The starting design was a 94-residue helical minibinder set against a bacterial DUF4258 domain-containing protein, which it met with its third and fourth helices.

Target sequence: MNFIFRSHAIKRMFERSVGPEDMRHVPTTGKTIREYPDDTSYPSRLILGWVADKPLHVVVAVDAGTEASIIITVYEPDPTIWEADFKRKEP

Starting design: MSLKEKVKKYKKEIKKVVKKIKKLVSGDSELVKMLEKIVKMIDNGEDAKDLVFKVKKRVLKNMKDPEKRNEAIEALLELYTAIVKMEVAEEALQ

Predicted complex (target, then binder):
């Protein structure tokens, strides 16, 4: 599978001390929790997964022409925004 | 630019950025040794990313001057970015 990392995603990976291998693992083993079919040049998905015990949200798009997976950003879900399951925002 | 040329470009960039970081951290001989090992690993085709993270951790813990510390962290991001881009280009050659 071909992966492309946007510069913003690389910065977030550096901040979180995670590598490209971790970013390939999360989209294949994680759970799509939101879809954004119409808000970018490519449809994107928010995926919940883990690196060790650290929960991560990864925003991924697929370029239909090349089938490359584009890692747009990554972050650790903020517990003041997300419920304990990291899937739903708190009211 | 070909994928082979991109890999060569990123290796040059990595070495240039490492020289910059070494100047910023020259008062810590362990950081200098770790940075020299990163270059050796890159030359040998080894994965240096975990060592970059160890350098980041030590910089955050031990450098007291916030301006130099911030400069070192930004240069480490440049280094990490070049390593990631080189890795992606190398994988595309497979």
């Amino acid at each position: 599978m071909n992966f492309i990392f946007r510069s913003h995603a690389i910065k977030r990976m550096f901040e979180r001390s995670v590598g490209p291998e971790d970013m390939r693992h999360v989209p294949t083993t994680g759970k799509t929790i939101r879809e954004y079919p119409d808000d970018t040049s490519y449809p994107s998905r928010l995926i919940l997964g883990w690196v060790a015990d650290k929960p991560l949200h990864v925003v991924v798009a697929v370029d239909a022409g090349t089938e490359a997976s584009i890692i747009i950003t990554v972050y650790e879900p903020d517990p003041t925004i997300w419920e304990a399951d990291f899937k739903r925002k708190e009211p | 630019m070909s994928l082979k040329e991109k890999v060569k470009k990123y290796k040059k960039e990595i070495k240039k950025v490492v020289k910059k970081i070494k100047k910023l951290v020259s008062g810590d001989s362990e950081l200098v040794k770790m940075l020299e090992k990163i270059v050796k690993m890159i030359d040998n085709g080894e994965d240096a990313k975990d060592l970059v993270f160890k350098v980041k951790k030590r910089v955050l813990k031990n450098m007291k001057d916030p301006e130099k510390r911030n400069e070192a962290i930004e240069a480490l991001l440049e280094l990490y970015t070049a390593i990631v881009k080189m890795e992606v280009a190398e994988e595309a050659l497979q």

Binder F53, L76, L77 and Y80 surrounded target F14, while binder K56 hydrogen-bonded to target S17 and the backbone of F14 and E15. Binder Y80, T81 and V84 covered target I10. Farther out, binder K49 touched target P20, V88 met target F5, and E91 formed a salt bridge with target R24.

All structures and binding changes here were computed by a predictive model, not measured. Each round made substitutions in the baseline, the best binder so far.

Round 1 examined L76F/E87K/E91F, and the predicted result was parity with the baseline. Binder F76 stayed on target F14, K87 reached target P20, and F91 traded a salt bridge for packing against target P20, E21 and R24. Gains and losses may have cancelled, and the baseline stood.

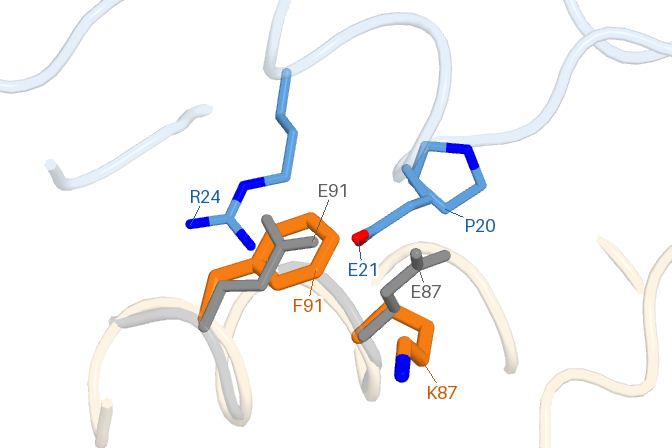
E91F and E87K near target P20, E21 and R24, with the old binder overlaid on the new pose, old side chains gray, new ones orange and target residues blue. The close-ups each come from a single predicted structure, whose polar contacts are dashed; the description keeps to bonds found in a majority of the models.

Round 2's V84L was dropped, with weaker predicted binding. Leucine touched target I10 and P20 just as valine had, so the contacts did not explain the loss. Its longer, differently branched shape may have fitted less well.

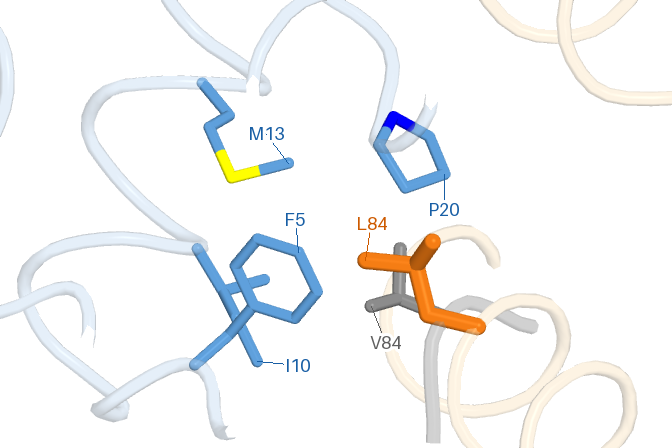
V84L beside target F5, I10, M13 and P20.

Round 3 assessed K85E, which was predicted to bind about as strongly as the baseline and was not kept. The lysine had only grazed target S7 and I10, and glutamate grazed I10, suggesting that charge mattered little at this edge.

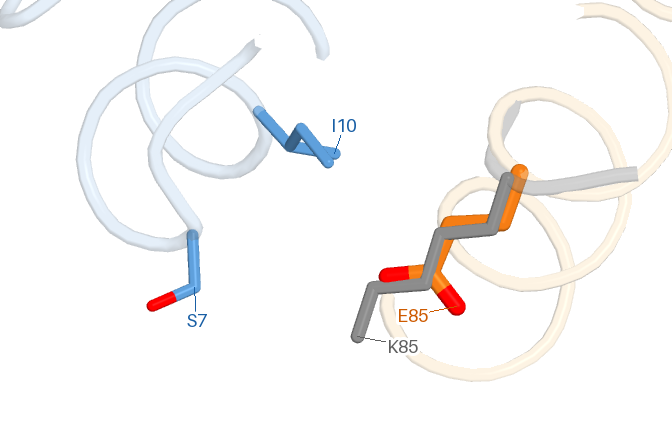
K85E with target S7 and I10.

In round 4, K49S read as a probable gain in affinity and became the baseline. Lysine had rested on target P20, whereas serine only brushed G19 and P20. Elsewhere, binder F53 gained target G19, I73 gained target F14 and Y80 gained target P20, although binder E91 lost its salt bridge. Removing the long, charged side chain may have let the neighboring residues settle in.

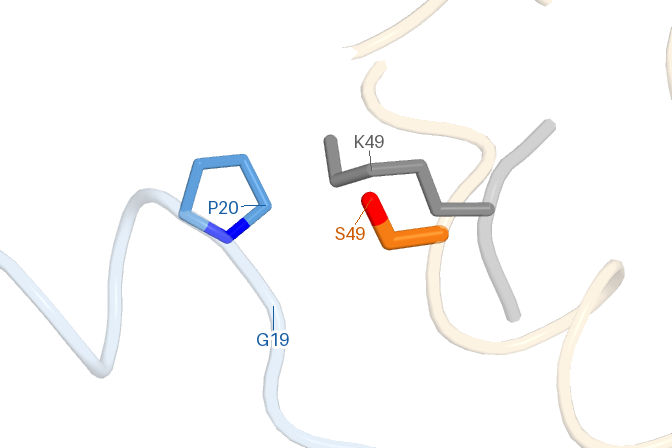
K49S next to target G19 and P20.

Round 5 examined L76F alone, and the result was a predicted loss. The ring still met target F14, but binder F53 lost target G19, and binder K56 lost its hydrogen bonds to target E15 and S17. In this background, the extra bulk perhaps displaced its neighbors.

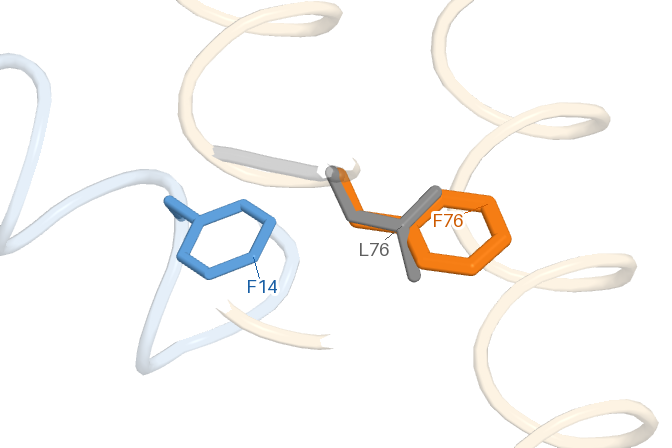
L76F and target F14.

Round 6's F53L/E67K/E87D was set aside, as modelled binding weakened. Binder L53 kept target F14 and S17 but no longer reached V18 or G19. Binder E87 had paired with target R24, a salt bridge the shorter aspartate lost and binder E91 took up. Position 67 made no lasting target contact either way.

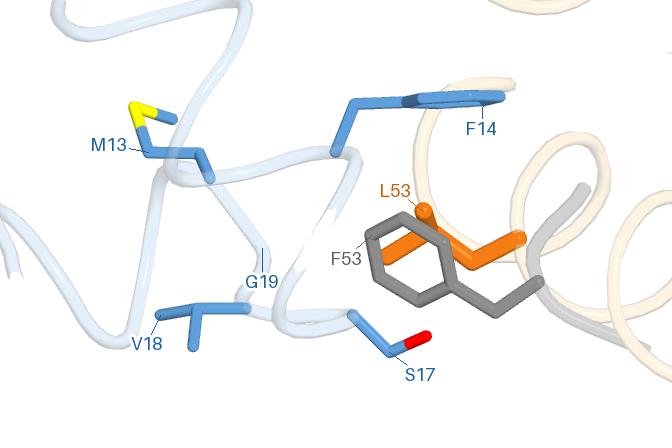
F53L with target M13, F14, S17, V18 and G19.

Round 7 assessed D47T/S49Y/V84I, which was expected to bind about as well as the baseline and was not adopted. T47 removed a negative charge near target E21, Y49 lay against target P20, and I84 kept target I10 and P20 but lost F5. Binder I73, Y80 and V88 also lost contacts, possibly offsetting any benefit.

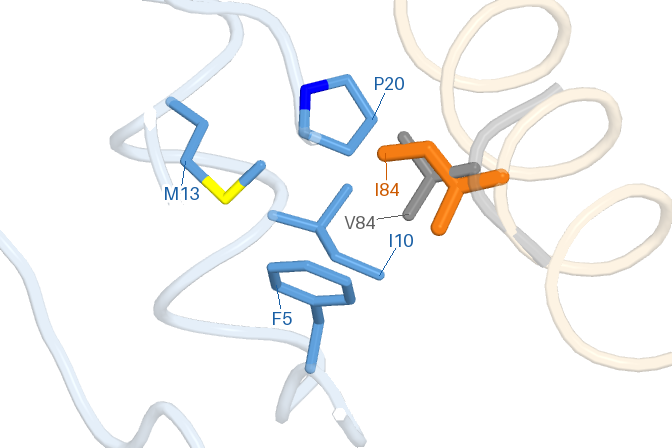
V84I among target F5, I10, M13 and P20.

In round 8, E87A probably made no real difference to affinity, and the baseline stayed. Alanine gave up the salt bridge to target R24, which suggested that the pair contributed little, as is common for charges exposed to water.

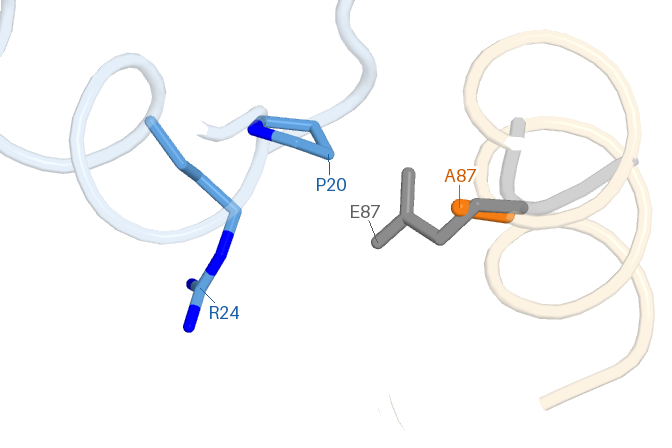
E87A near target P20 and R24.

Round 9 examined T81W, and the result was a large predicted loss. Threonine had sat against target I10, and tryptophan touched both I10 and S7. The added contact did not account for the decline, but the large ring may have crowded a site suited to a small side chain.

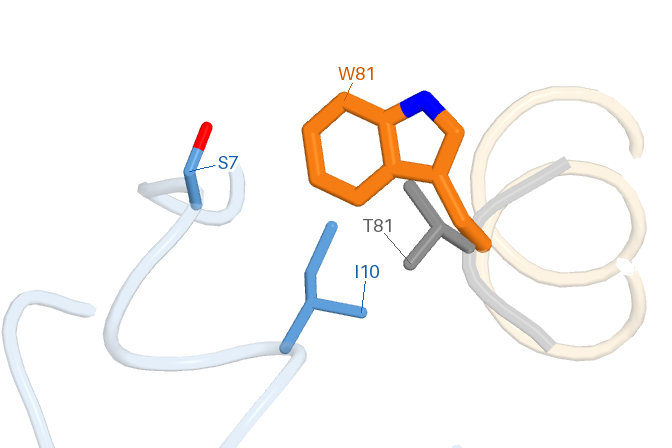
T81W beside target S7 and I10.

Round 10's K4R/F53L/M86F was discarded, with lower predicted affinity. Binder positions 4 and 86 had no steady contact before or after, while L53 again lost target V18 and G19. Though never isolated, F53L was the likely cause, since leucine offers less surface than a flat aromatic ring.

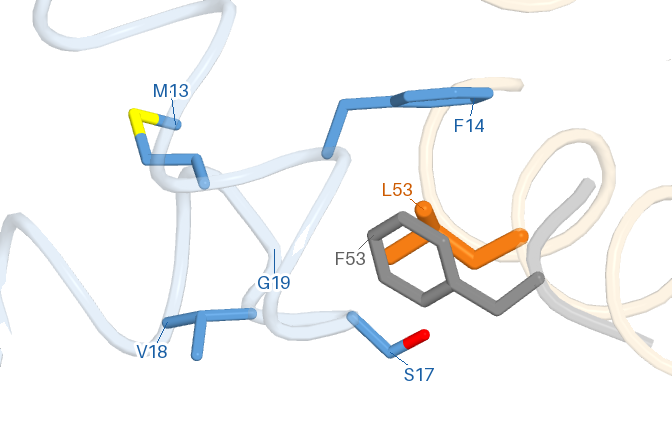
F53L alongside target M13, F14, S17, V18 and G19.

Round 11 assessed F53Y/L77V/E87D, which was predicted to bind far less strongly and could not be placed reliably on the target. It added a hydroxyl to the ring covering target F14 and the adjoining loop, shortened the leucine on target K11 and F14, and shortened the partner of target R24. No single change could be blamed.

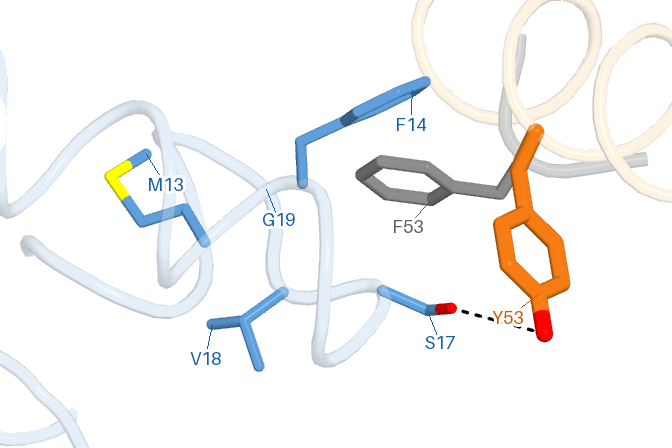
F53Y with target M13, F14, S17, V18 and G19.

In round 12, K56E/Y80W/V84I read as a probable large loss in affinity, with no dependable binding arrangement. Lysine can donate hydrogen bonds to backbone carbonyls, such as those of target F14 and E15, whereas charged glutamate cannot. Tryptophan also enlarged the central ring lying on target I10, M13, F14 and P20. Either seemed a likelier cause than V84I, tolerated in round 7.

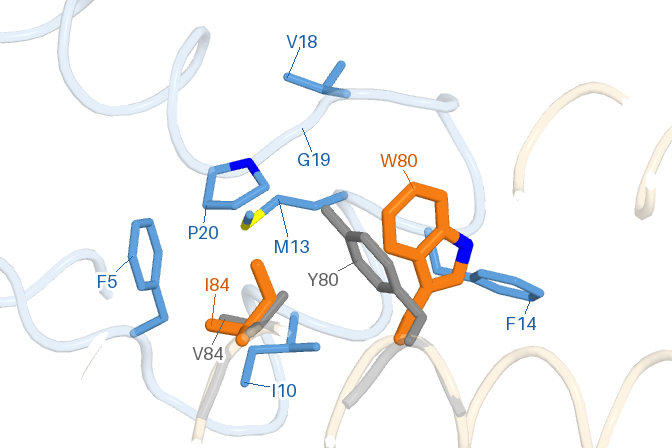
Y80W and V84I overlaid on the earlier pose, with target F5, I10, M13, F14, V18, G19 and P20.

Round 13 examined K56L/I73M/E87D, and the result was a steep predicted loss, with the placement left uncertain. Leucine could not replace binder K56's hydrogen bonds to target F14, E15 and S17, a plausible cause. However, the flexible methionine also replaced an isoleucine touching target F14, and position 87 was shortened again.

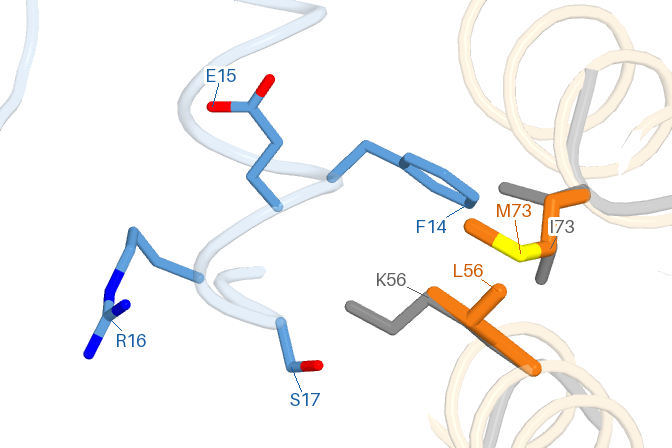
K56L and I73M superposed on the earlier pose, with target F14, E15, R16 and S17.

Round 14's K85R brought no predicted gain or loss and was not kept. Where lysine had made no steady contact, arginine hydrogen-bonded to target S7 and the backbone of F5. Such peripheral bonds may only repay the cost of displacing water.

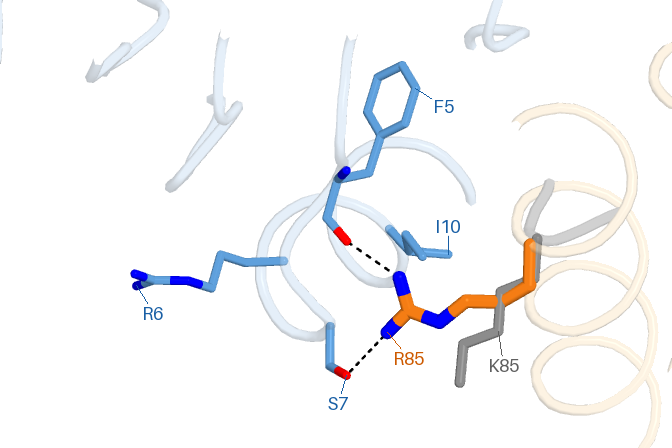
K85R near target F5, R6, S7 and I10.

Round 15 assessed K56H/L76V/V88T, which was modelled as binding much less strongly, with no trustworthy pose. Histidine lacks lysine's reach and is mostly uncharged, so it probably could not maintain the same hydrogen bonds. Valine also shortened a side chain touching target F14, and threonine added polarity beside target F5, leaving the cause unresolved.

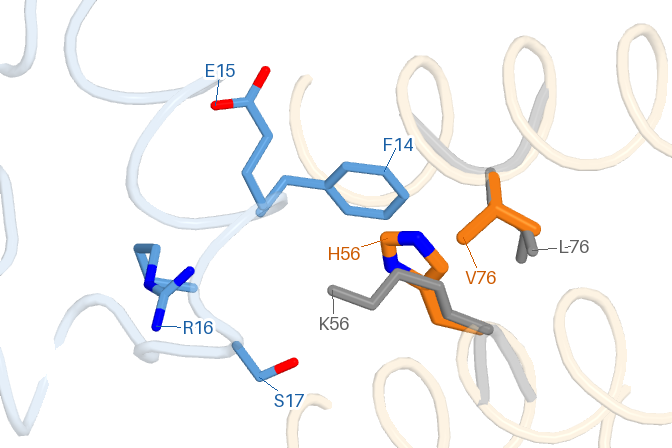
K56H and L76V laid onto the earlier pose, with target F14, E15, R16 and S17.

In round 16, S49Y/I73N/V84W came out as a probable large loss in affinity. Binder Y49 met target P20, the polar N73 barely reached target F14, and W84 gained target M13 but lost I10. Binder F53 also lost target F14, and T81 lost target I10, suggesting that the hydrophobic center had been disrupted.

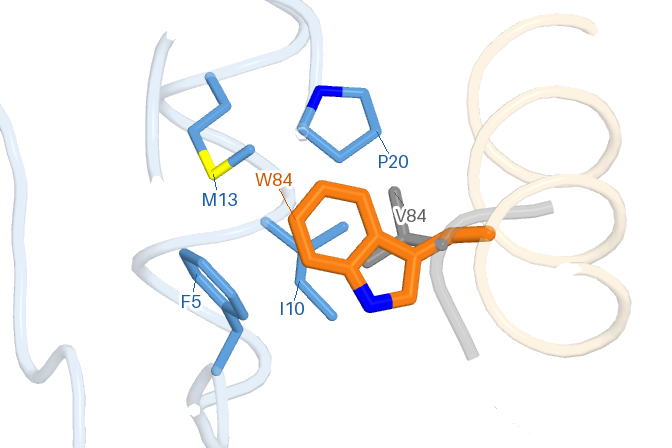
V84W among target F5, I10, M13 and P20.

Round 17 examined F53H/L76F/T81V, and the result was a large predicted loss without a reliable pose. Histidine put a smaller, polar ring where phenylalanine had covered target F14 and the loop, while valine removed a hydroxyl beside target I10. L76F had already been unfavorable alone and may have contributed.

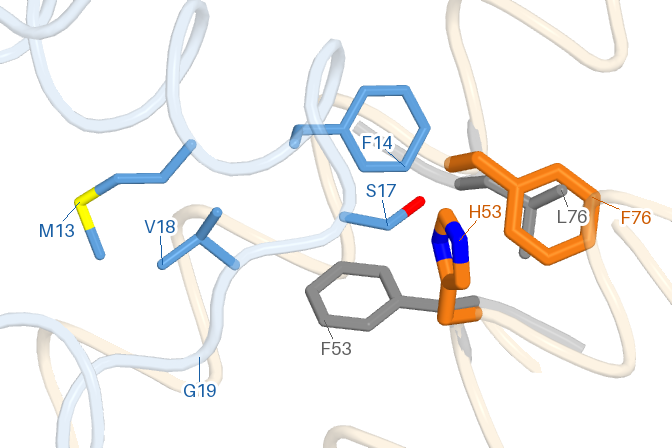
F53H and L76F overlaid on the earlier pose, with target M13, F14, S17, V18 and G19.

Round 18's Y80F/V88T/E91Y was kept, with stronger predicted binding. Binder F80 gave up the hydrogen bond to the backbone of target V18 but retained its packing and added target G19. T88 only skimmed target F3 and F5, while Y91 lay against target R24, which glutamate had scarcely reached. Better ring packing may have outweighed the lost bond, though no substitution could be credited alone.

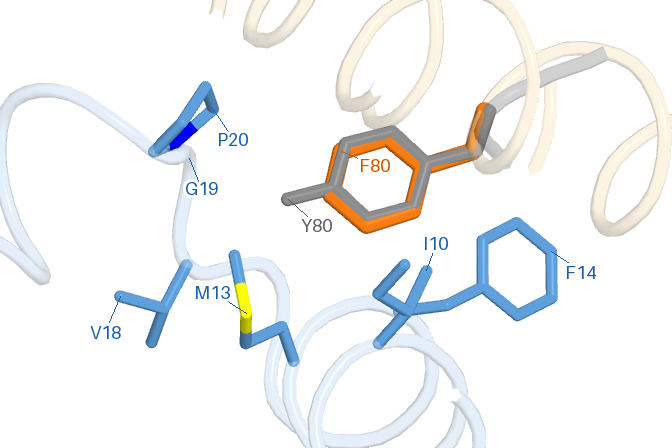
Y80F with target I10, M13, F14, V18, G19 and P20.

The best design overall carried K49S/Y80F/V88T/E91Y. It had a confidently modelled interface and was predicted to bind far better than the start.

Final design: MSLKEKVKKYKKEIKKVVKKIKKLVSGDSELVKMLEKIVKMIDNGEDASDLVFKVKKRVLKNMKDPEKRNEAIEALLELFTAIVKMETAEYALQ

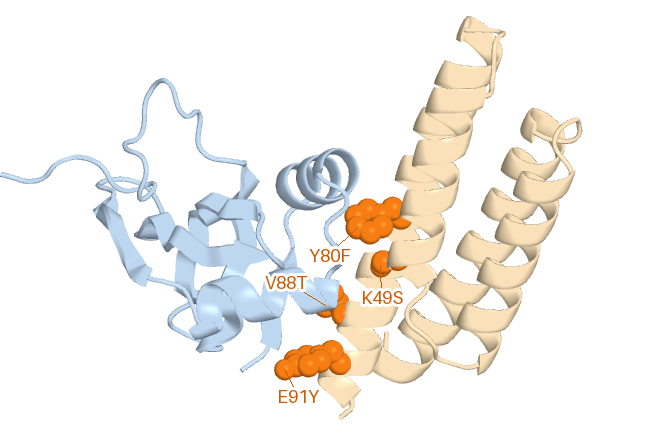
The final complex, with the target pale blue, the binder pale orange and side chains that differ from the start as orange spheres.

For this target, the predictions favor a closely fitted hydrophobic surface over I10, M13, F14 and P20. On the binder, that means phenylalanine at 53 and 80, aliphatic I73, L76 and L77 around target F14, and compact, beta-branched T81 and V84 against target I10. They also favor lysine at 56 to hydrogen-bond with the target backbone and S17, since every variant replacing it fared far worse, albeit alongside other changes.

At the rim, the predictions prefer serine to lysine at binder position 49 and accept T88 near target F5 and Y91 on target R24, while the polar contacts from positions 85 and 87 appear optional. They argue against enlarging 76 to phenylalanine, 81 to tryptophan or 84 to leucine and, less directly, against a smaller or more polar residue at 53.